Side-chain changes in a nanobody against dephospho-CoA kinase

The target, GTP-dependent dephospho-CoA kinase from Methanosarcina mazei: MSVHIELPRELRPLMKKPLGILYRGKGRDTIEKFAGELSSPTKLISVGDVTTFHLLEAGIIPDICIVDDRTKRKPVSSDVSVRNRDKVYEEVSVDNPAGIITDELIRTLCEAFASEKLLRIFVRGEEDLATLPVILLAPPGSVVLYGQPDEGVVFVEVTEKKKEEIRALFEKLISKNQNNELDKIRRILDGHKDN

The starting nanobody: QVQLVESGGALVQPGGSLRLSCAASGFTSSIGQIRWYRQAPGKEREWVAGIKMRSGRTSYEDSVEGRFTISRDDARNTVYLQMNSLKPEDTAVYYCAAIVVLPNLEPVLYWGQGTQVTVSS

Modelled complex:
């Protein structure tokens, strides 16, 4: 039921290195550095409030955005004069405590990538580690964008090579967390369905 | 005022073709995506196809892939849905929708009025 992966303290420095190309800068200017030259991503995923904010500011709509639950907005009030307007994102909240990757988050991502849903995931806890399962579960050719604090935006192209790198990191995490329930999560992240 | 107008719906025999148009006007913010939906009598509106305007990437629901094609004419602010090899189960009202980021940074979806496609012998 509540199975999760903990990030051991000795592996935390590995998570501080960018997982992809770091585009240095602040705000919308950083988005502009890569927005015009990118190939068409299969899916576009943003992780983090600031990165998502600047994408939207530039008129770029992620297929999936993963944001802090504390940024929940009140429902957009309908103006009675705009009768042909509707919401875009299906919204879901998941638990993901700091230093942890939860089963709930992983299953939510699996469902999102299997459909044409546009999804906003509100994370109760810390969303930064979500980047790892996103890379593993996203279709090849997808792009993941996340913020590197005080530096800029990291651009991750999801390739089989990148997935192999992230799997290797997960194997280190799993071997440190010796638990039969983690075999189930590993199978999901390797592309097998949970039976 | 923001407006999406579909046109091109008609009665056509099975195996025939139609091209639907979705003309956009009055948008002050850039359109991020155009999507086509359809609604058959007594059924829920379902997604059919979409185009991401910045990249030009298209996507299609499985049952129409290979038969339907999205294209666009930016000079006319118009997106087209070319529908080939039409089948009776394609009979529906077809709607275009535009996804736009409002100044408050909330993405919203605007609907067109719909155009009827009937595939019948």

Residues are numbered sequentially along each chain, not by an antibody scheme. All structures here are predicted, and every verdict on binding is computed from them rather than measured.

The binder's CDR3 loop covers a hydrophobic patch of target Phe53, Leu56, Ile61, Val88 and Tyr89, then runs alongside target Asn84 to Asp86. CDR2 meets target Ser40 to Thr42 and Asp63, while CDR1 reaches target Glu116. Each variant changes the binder and is compared with the working design, the best one so far.

Binder Val108 rests against target Arg85. What does Val108→Trp do? It is predicted to be harmful, and valine stays. Tryptophan spreads onto target Ser78, Val80, Asp86 and Lys87, while binder Leu109 loses its packing against target Asp86. The large ring may gain its contacts at a neighbour's expense.

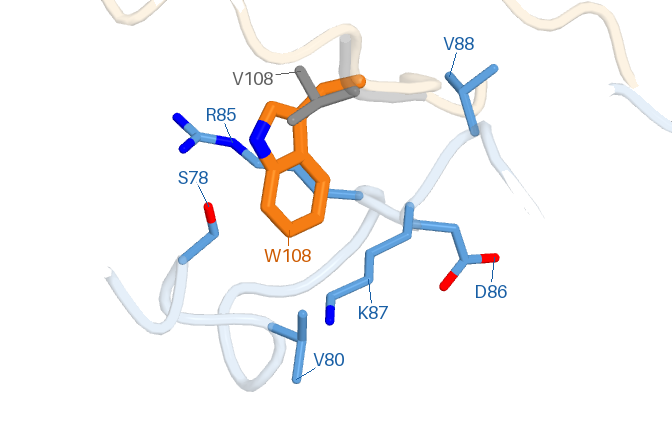
Val108→Trp near target Val80, Arg85 and Asp86, with the old side chain gray, the new one orange and target residues blue. Throughout, dashed lines are the polar contacts of just the one model drawn; only those that persist from model to model count as bonds in the text.

Binder Gln33 only grazes target Ile61 and Leu118. How does Gln33→Arg fare? Predicted binding is improved, and the change is kept. Arginine forms a salt bridge with target Asp63, hydrogen-bonds to the target's Ile61 backbone and lies against its Leu118. A long, positive side chain probably suits this combination of acid and backbone.

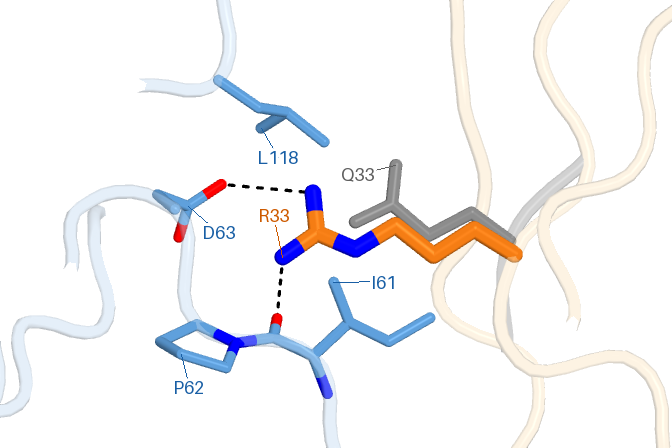
Gln33→Arg with target Ile61, Asp63 and Leu118.

What about Val101→Tyr, where the CDR3 valine touches target Leu56 and Ile61? The change is predicted to be tolerated but is not adopted. Tyrosine trades target Ile61 for Glu57 to Gly59, bonding to the backbone there, while binder Arg54 loses its contacts with target Glu32, Ala58 and Ile60. Gains and losses may cancel.

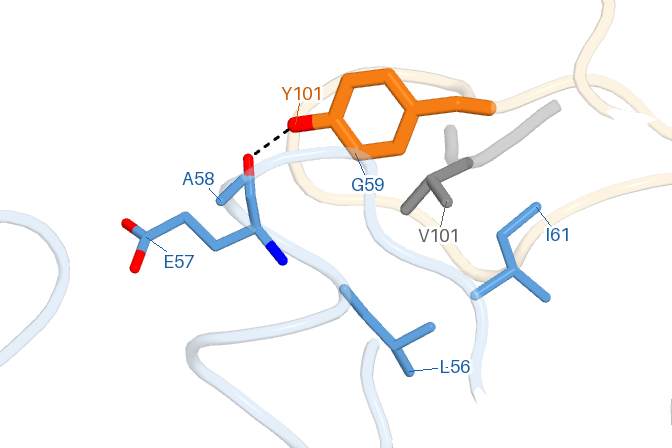
Val101→Tyr with target Leu56 to Gly59 and Ile61.

In CDR2, Arg57 hydrogen-bonds to the backbone of target Ser40 and Pro41. What follows from Arg57→Ile? Predicted binding is reduced, so arginine remains. Isoleucine touches only target Ser40, and binder Arg54 again loses contacts. The short, branched side chain probably covers too little of this target loop.

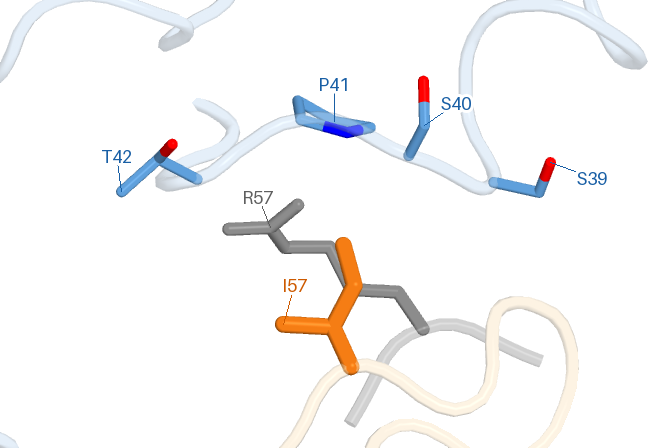
Arg57→Ile beside target Ser39 to Thr42.

In CDR3, Leu102 brushes target Arg85, Leu105 lies on target Phe53 and Glu57, and Pro107 sits on target Val88 and Tyr89. How do Leu102→Tyr, Leu105→Ala and Pro107→Tyr fare together? They are predicted to be very damaging and are dropped. No reliable binding arrangement emerges. Losing proline's compact, rigid fit is a possible cause, but no change is isolated.

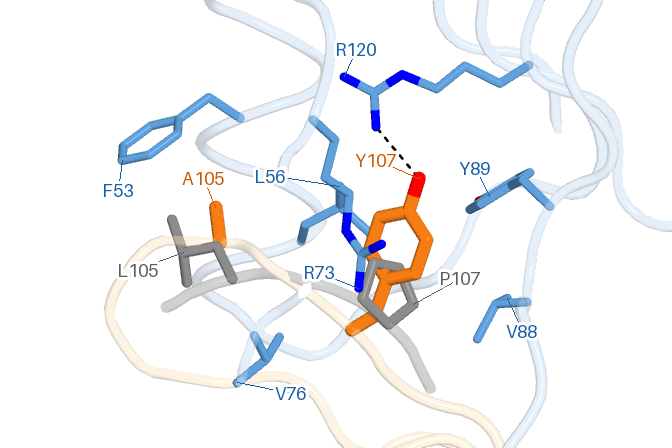
Pro107→Tyr and Leu105→Ala with target Phe53, Leu56, Val88 and Tyr89.

Binder Tyr110 lies against target Val82 and Arg85, and binder Leu102 skims the same arginine. What comes of Leu102→Trp with Tyr110→Glu? Predicted binding is probably reduced, and neither is kept. Neither new residue holds a consistent contact, and binder Arg45 ends up near the like-charged target Arg85. Lost aromatic packing and charge repulsion may both contribute.

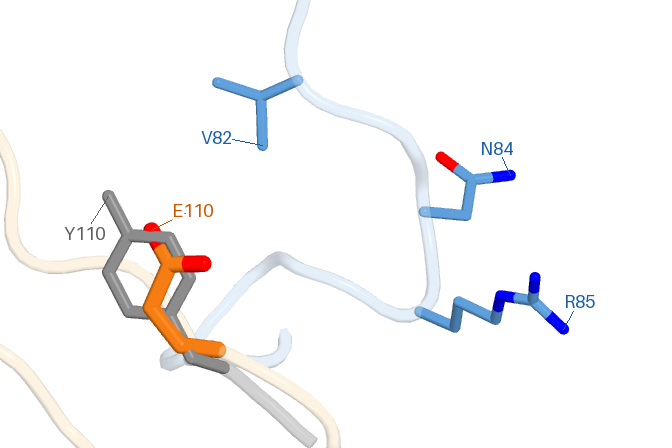
Tyr110→Glu with target Val82, Asn84 and Arg85.

Binder Arg57 bonds to the backbone of target Ser40 and Pro41, while binder Leu109 meets target Asp86 through packing and a backbone hydrogen bond. What do Arg57→Tyr and Leu109→Ala do? The pair is predicted to be slightly advantageous and enters the working design. Tyrosine lies across target Ser40 and Thr42. Alanine keeps the backbone bond, suggesting that leucine's bulk is dispensable.

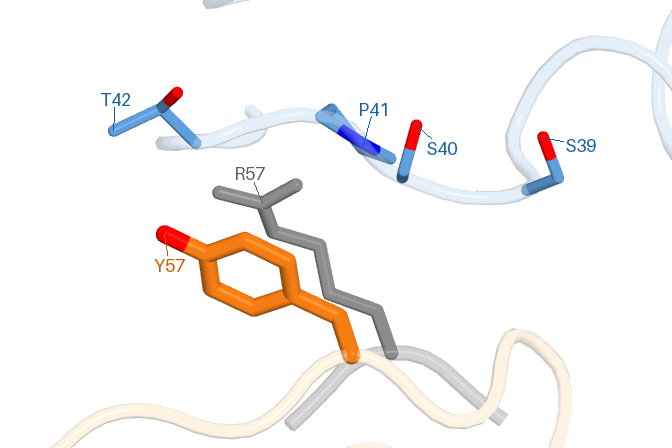
Arg57→Tyr beside target Ser39 to Thr42.

With that tyrosine resting on target Ser40 and Thr42, what does Tyr57→Arg alone do? The reversal is predicted to be harmful, so tyrosine stays. Arginine bonds to the target's Ser40 backbone and touches its Pro41 and Thr42, but binder Arg54 and Ile99 lose contacts. In this setting, a flat ring seems to fit better than a flexible hydrogen-bond donor.

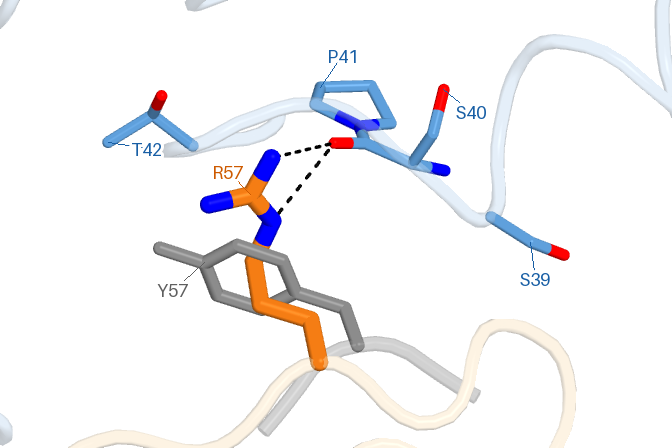
Tyr57→Arg beside target Ser39 to Thr42.

Binder Tyr57 covers target Ser40 and Thr42. In CDR3, Ile99 touches target Ile61 and Val88, and Val101 touches target Leu56, Gly59 and Ile61. What happens with Tyr57→Lys, Ile99→Leu and Val101→Ala? Predicted binding is essentially unchanged, and the working design stands. Lysine meets target Ser39 and Ser40, while both CDR3 residues give up target Ile61 but keep their other partners, which may be enough.

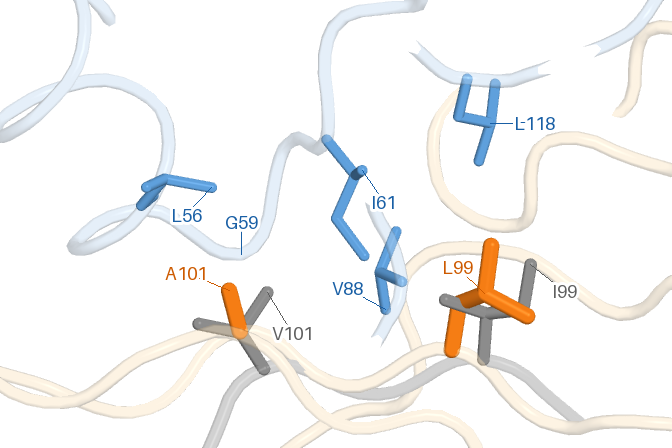
Val101→Ala and Ile99→Leu with target Leu56, Gly59, Ile61 and Val88.

Binder Arg33 engages target Ile61 and Asp63, binder Ser55 touches target Ser39, and binder Ile99 meets target Ile61 and Val88. How do Arg33→Tyr, Ser55→His and Ile99→Leu fare? Together they are predicted to be helpful, and all are carried forward. Histidine bonds to the backbone of target Ala35, leucine keeps target Val88, and tyrosine hardly reaches target Asp63. The new bond may help, but with a salt bridge lost, the contacts do not fully explain the gain.

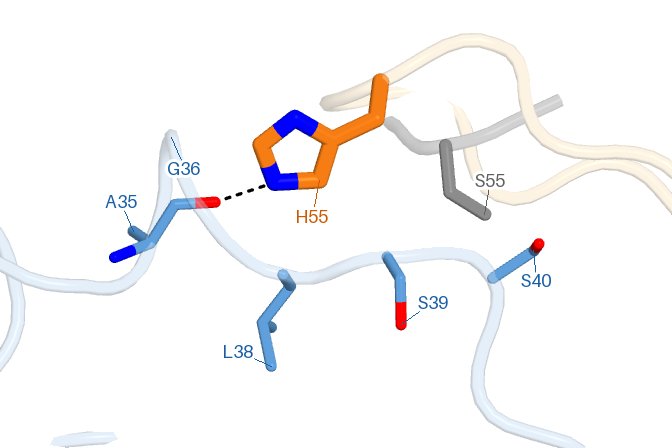
Ser55→His with target Ala35, Ser39 and Ser40.

Binder Arg35 bonds to the backbone of target Glu116. In CDR3, Val100 grazes target Ile61 and Pro107 rests on target Val88 and Tyr89. What results from Arg35→Asn, Val100→Tyr and Pro107→Trp? Predicted binding is sharply reduced, and the variant is set aside. The binder cannot be placed with confidence. An aromatic replacement for Pro107 is again a suspect, though either other change could be responsible.

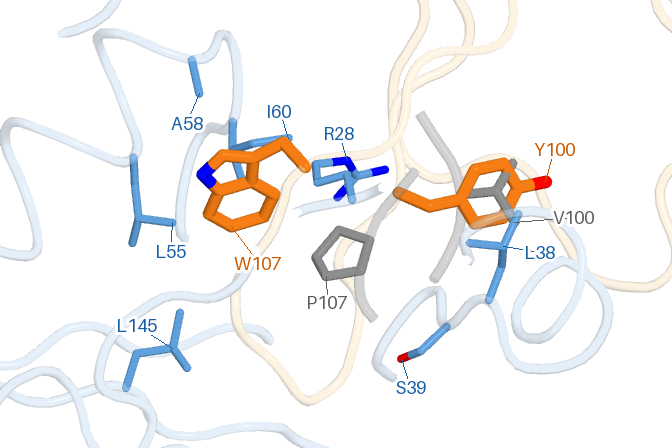
Pro107→Trp and Val100→Tyr near target Leu38, Leu55 and Ile60, with the earlier binder laid onto the variant's pose.

In CDR1, Gly32 has only a glancing contact with target Gly59. What does Gly32→Asp bring? It is predicted to be advantageous and joins the working design. Aspartate fits against target Ile60 and Ile61 and hydrogen-bonds to the latter's backbone. Filling this space apparently outweighs the loss of binder Arg54's salt bridge to target Glu32.

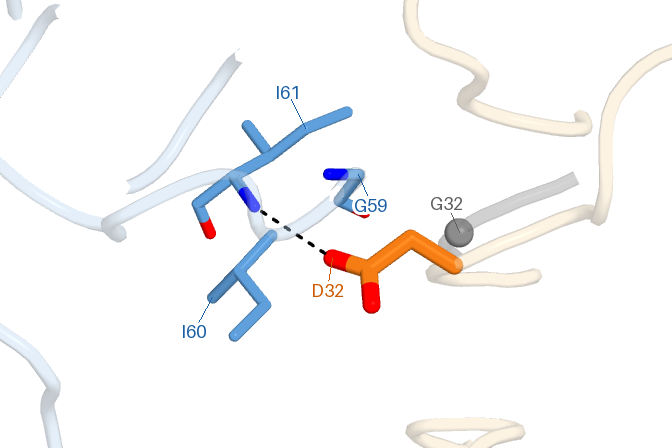
Gly32→Asp with target Gly59, Ile60 and Ile61.

Binder Tyr110 now both leans on and hydrogen-bonds to target Arg85. What is the effect of Tyr110→Asn? This single change is predicted to be highly damaging, so tyrosine is retained. The modelled complex has no dependable arrangement. Asparagine is probably too small to replace the ring's broad contact with the arginine.

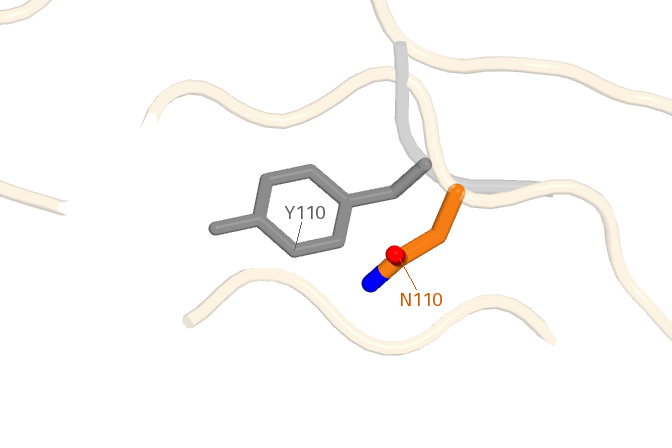
Tyr110→Asn, with the earlier binder laid onto the variant's pose.

Binder Asp32 engages target Ile60 and Ile61, while binder Leu102 scarcely reaches target Arg85. What about Asp32→Met with Leu102→Asp? Predicted binding is greatly reduced, and the pair is dropped. Binder Asp102 forms a salt bridge with target Arg85. Methionine covers target Gly59 to Ile61 without the backbone bond, and binder Arg54 loses target Ala58 and Ile60. Methionine may fit poorly, but the contacts leave the size of the drop unexplained.

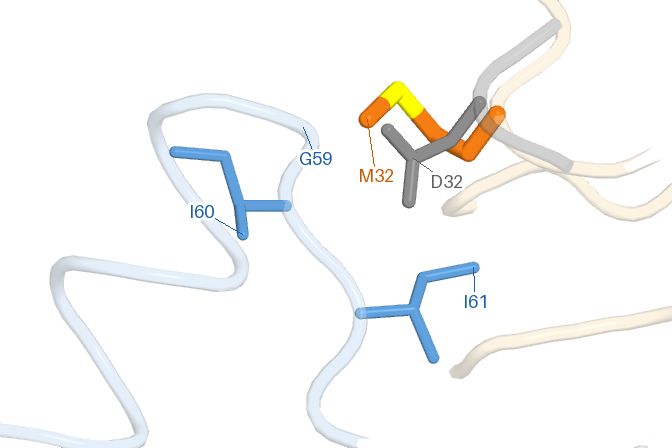
Asp32→Met with target Gly59, Ile60 and Ile61.

With binder Asp32 bonded to the target's Ile61 backbone and binder Val108 against target Arg85, how do Asp32→Tyr and Val108→Tyr fare? They are predicted to be harmless but are not adopted. Binder Tyr32 touches target Ile60 and Ile61 without the bond, and binder Tyr108 extends to target Asp86 and Lys87. Either the bond is replaceable or the changes offset each other.

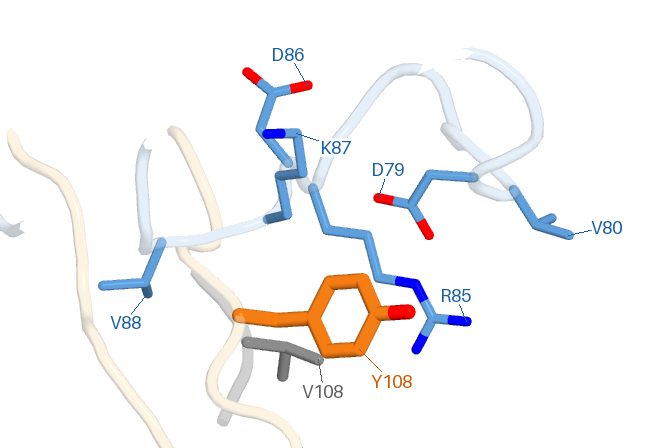
Val108→Tyr with target Arg85, Asp86 and Lys87.

Binder Tyr33 skims target Asp63 and Leu118, binder His55 now rests on target Ser39, and binder Leu102 brushes target Arg85. What do Tyr33→Arg, His55→Gly and Leu102→Asp do? Predicted binding is improved, and all are kept. Arginine regains its bonds to target Asp63 and the Ile61 backbone, aspartate pairs with target Arg85, and glycine makes no lasting contact. The salt bridges plausibly contribute, although neither is isolated. Since binder Asp102 also appeared alongside Met32, its bridge evidently guarantees no gain.

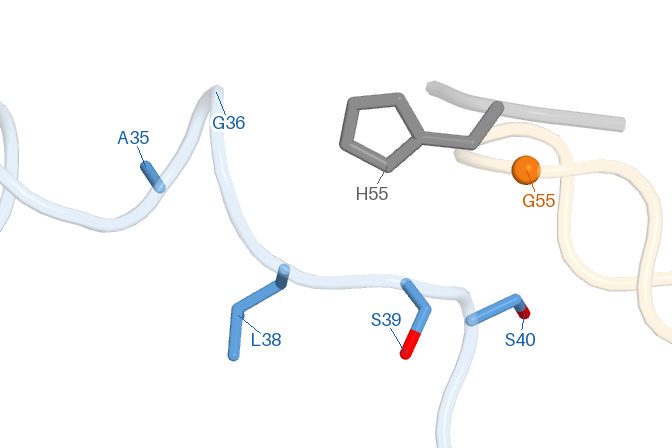
His55→Gly with target Ala35, Ser39 and Ser40.

Binder Tyr57 lies on target Ser40 and Thr42. In CDR3, Asn104 has no regular partner, and Leu105 covers target Phe53, Leu56 and Glu57. What follows from Tyr57→Arg, Asn104→Gly and Leu105→Gly? The set is predicted to be tolerated, leaving the working design as it is. Arginine keeps tyrosine's partners, binder Gly105 only grazes target Leu56, and binder Asp102 loses its salt bridge. A new bridge from binder Arg45 to target Asp86 may compensate.

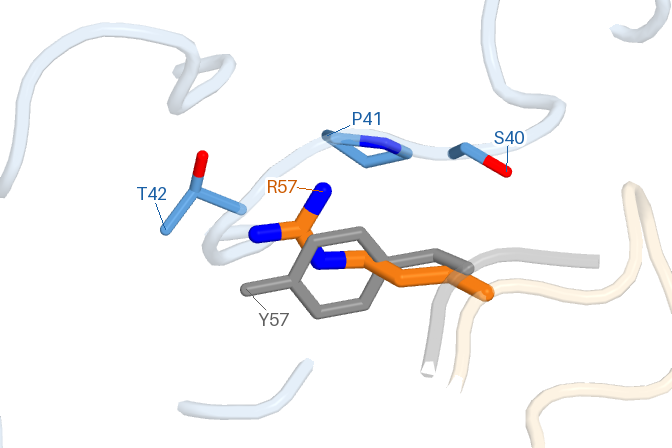
Tyr57→Arg with target Ser40, Pro41 and Thr42.

The best design overall: QVQLVESGGALVQPGGSLRLSCAASGFTSSIDRIRWYRQAPGKEREWVAGIKMRGGYTSYEDSVEGRFTISRDDARNTVYLQMNSLKPEDTAVYYCAALVVDPNLEPVAYWGQGTQVTVSS

Relative to the start, it carries Gly32→Asp, Gln33→Arg, Ser55→Gly, Arg57→Tyr, Ile99→Leu, Leu102→Asp and Leu109→Ala. Its predicted binding is greatly improved, and its interface is modelled with confidence.

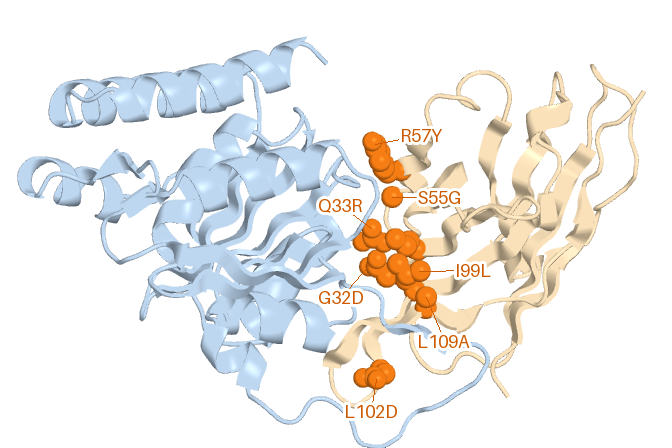
The final complex, with the target pale blue, the binder pale orange and side chains that differ from the start as orange spheres.

Against this target, the predictions favor a CDR3 that combines hydrophobic packing with backbone pairing. Binder Leu99, Val101, Leu105 and Pro107 cover the patch around target Leu56, Ile61 and Val88, while binder Pro107, Ala109 and Trp111 pair with the backbone of target Val88, Asp86 and Asn84. The aromatic binder Tyr110, against target Arg85, has the strongest support from a single change. Binder positions 101, 105 and 109 accept smaller residues in the combinations tried.

Around that core, the predictions favor binder Asp32 at the target's Ile61 backbone, binder Arg33 joining Lys52 at target Asp63, and binder Tyr57 across target Ser40 and Thr42. Asp32, Arg33 and Tyr57 each win a direct comparison, though each can be replaced when other positions change too. Binder Asp102, facing target Arg85, is supported only as part of a group.

The predictions argue against small or acidic replacements for binder Tyr110, isoleucine at 57, tryptophan at 108 and, less certainly, aromatics at 107 or methionine at 32. Extra contacts alone do not ensure better predicted binding, so a change is best judged together with what its neighbours lose.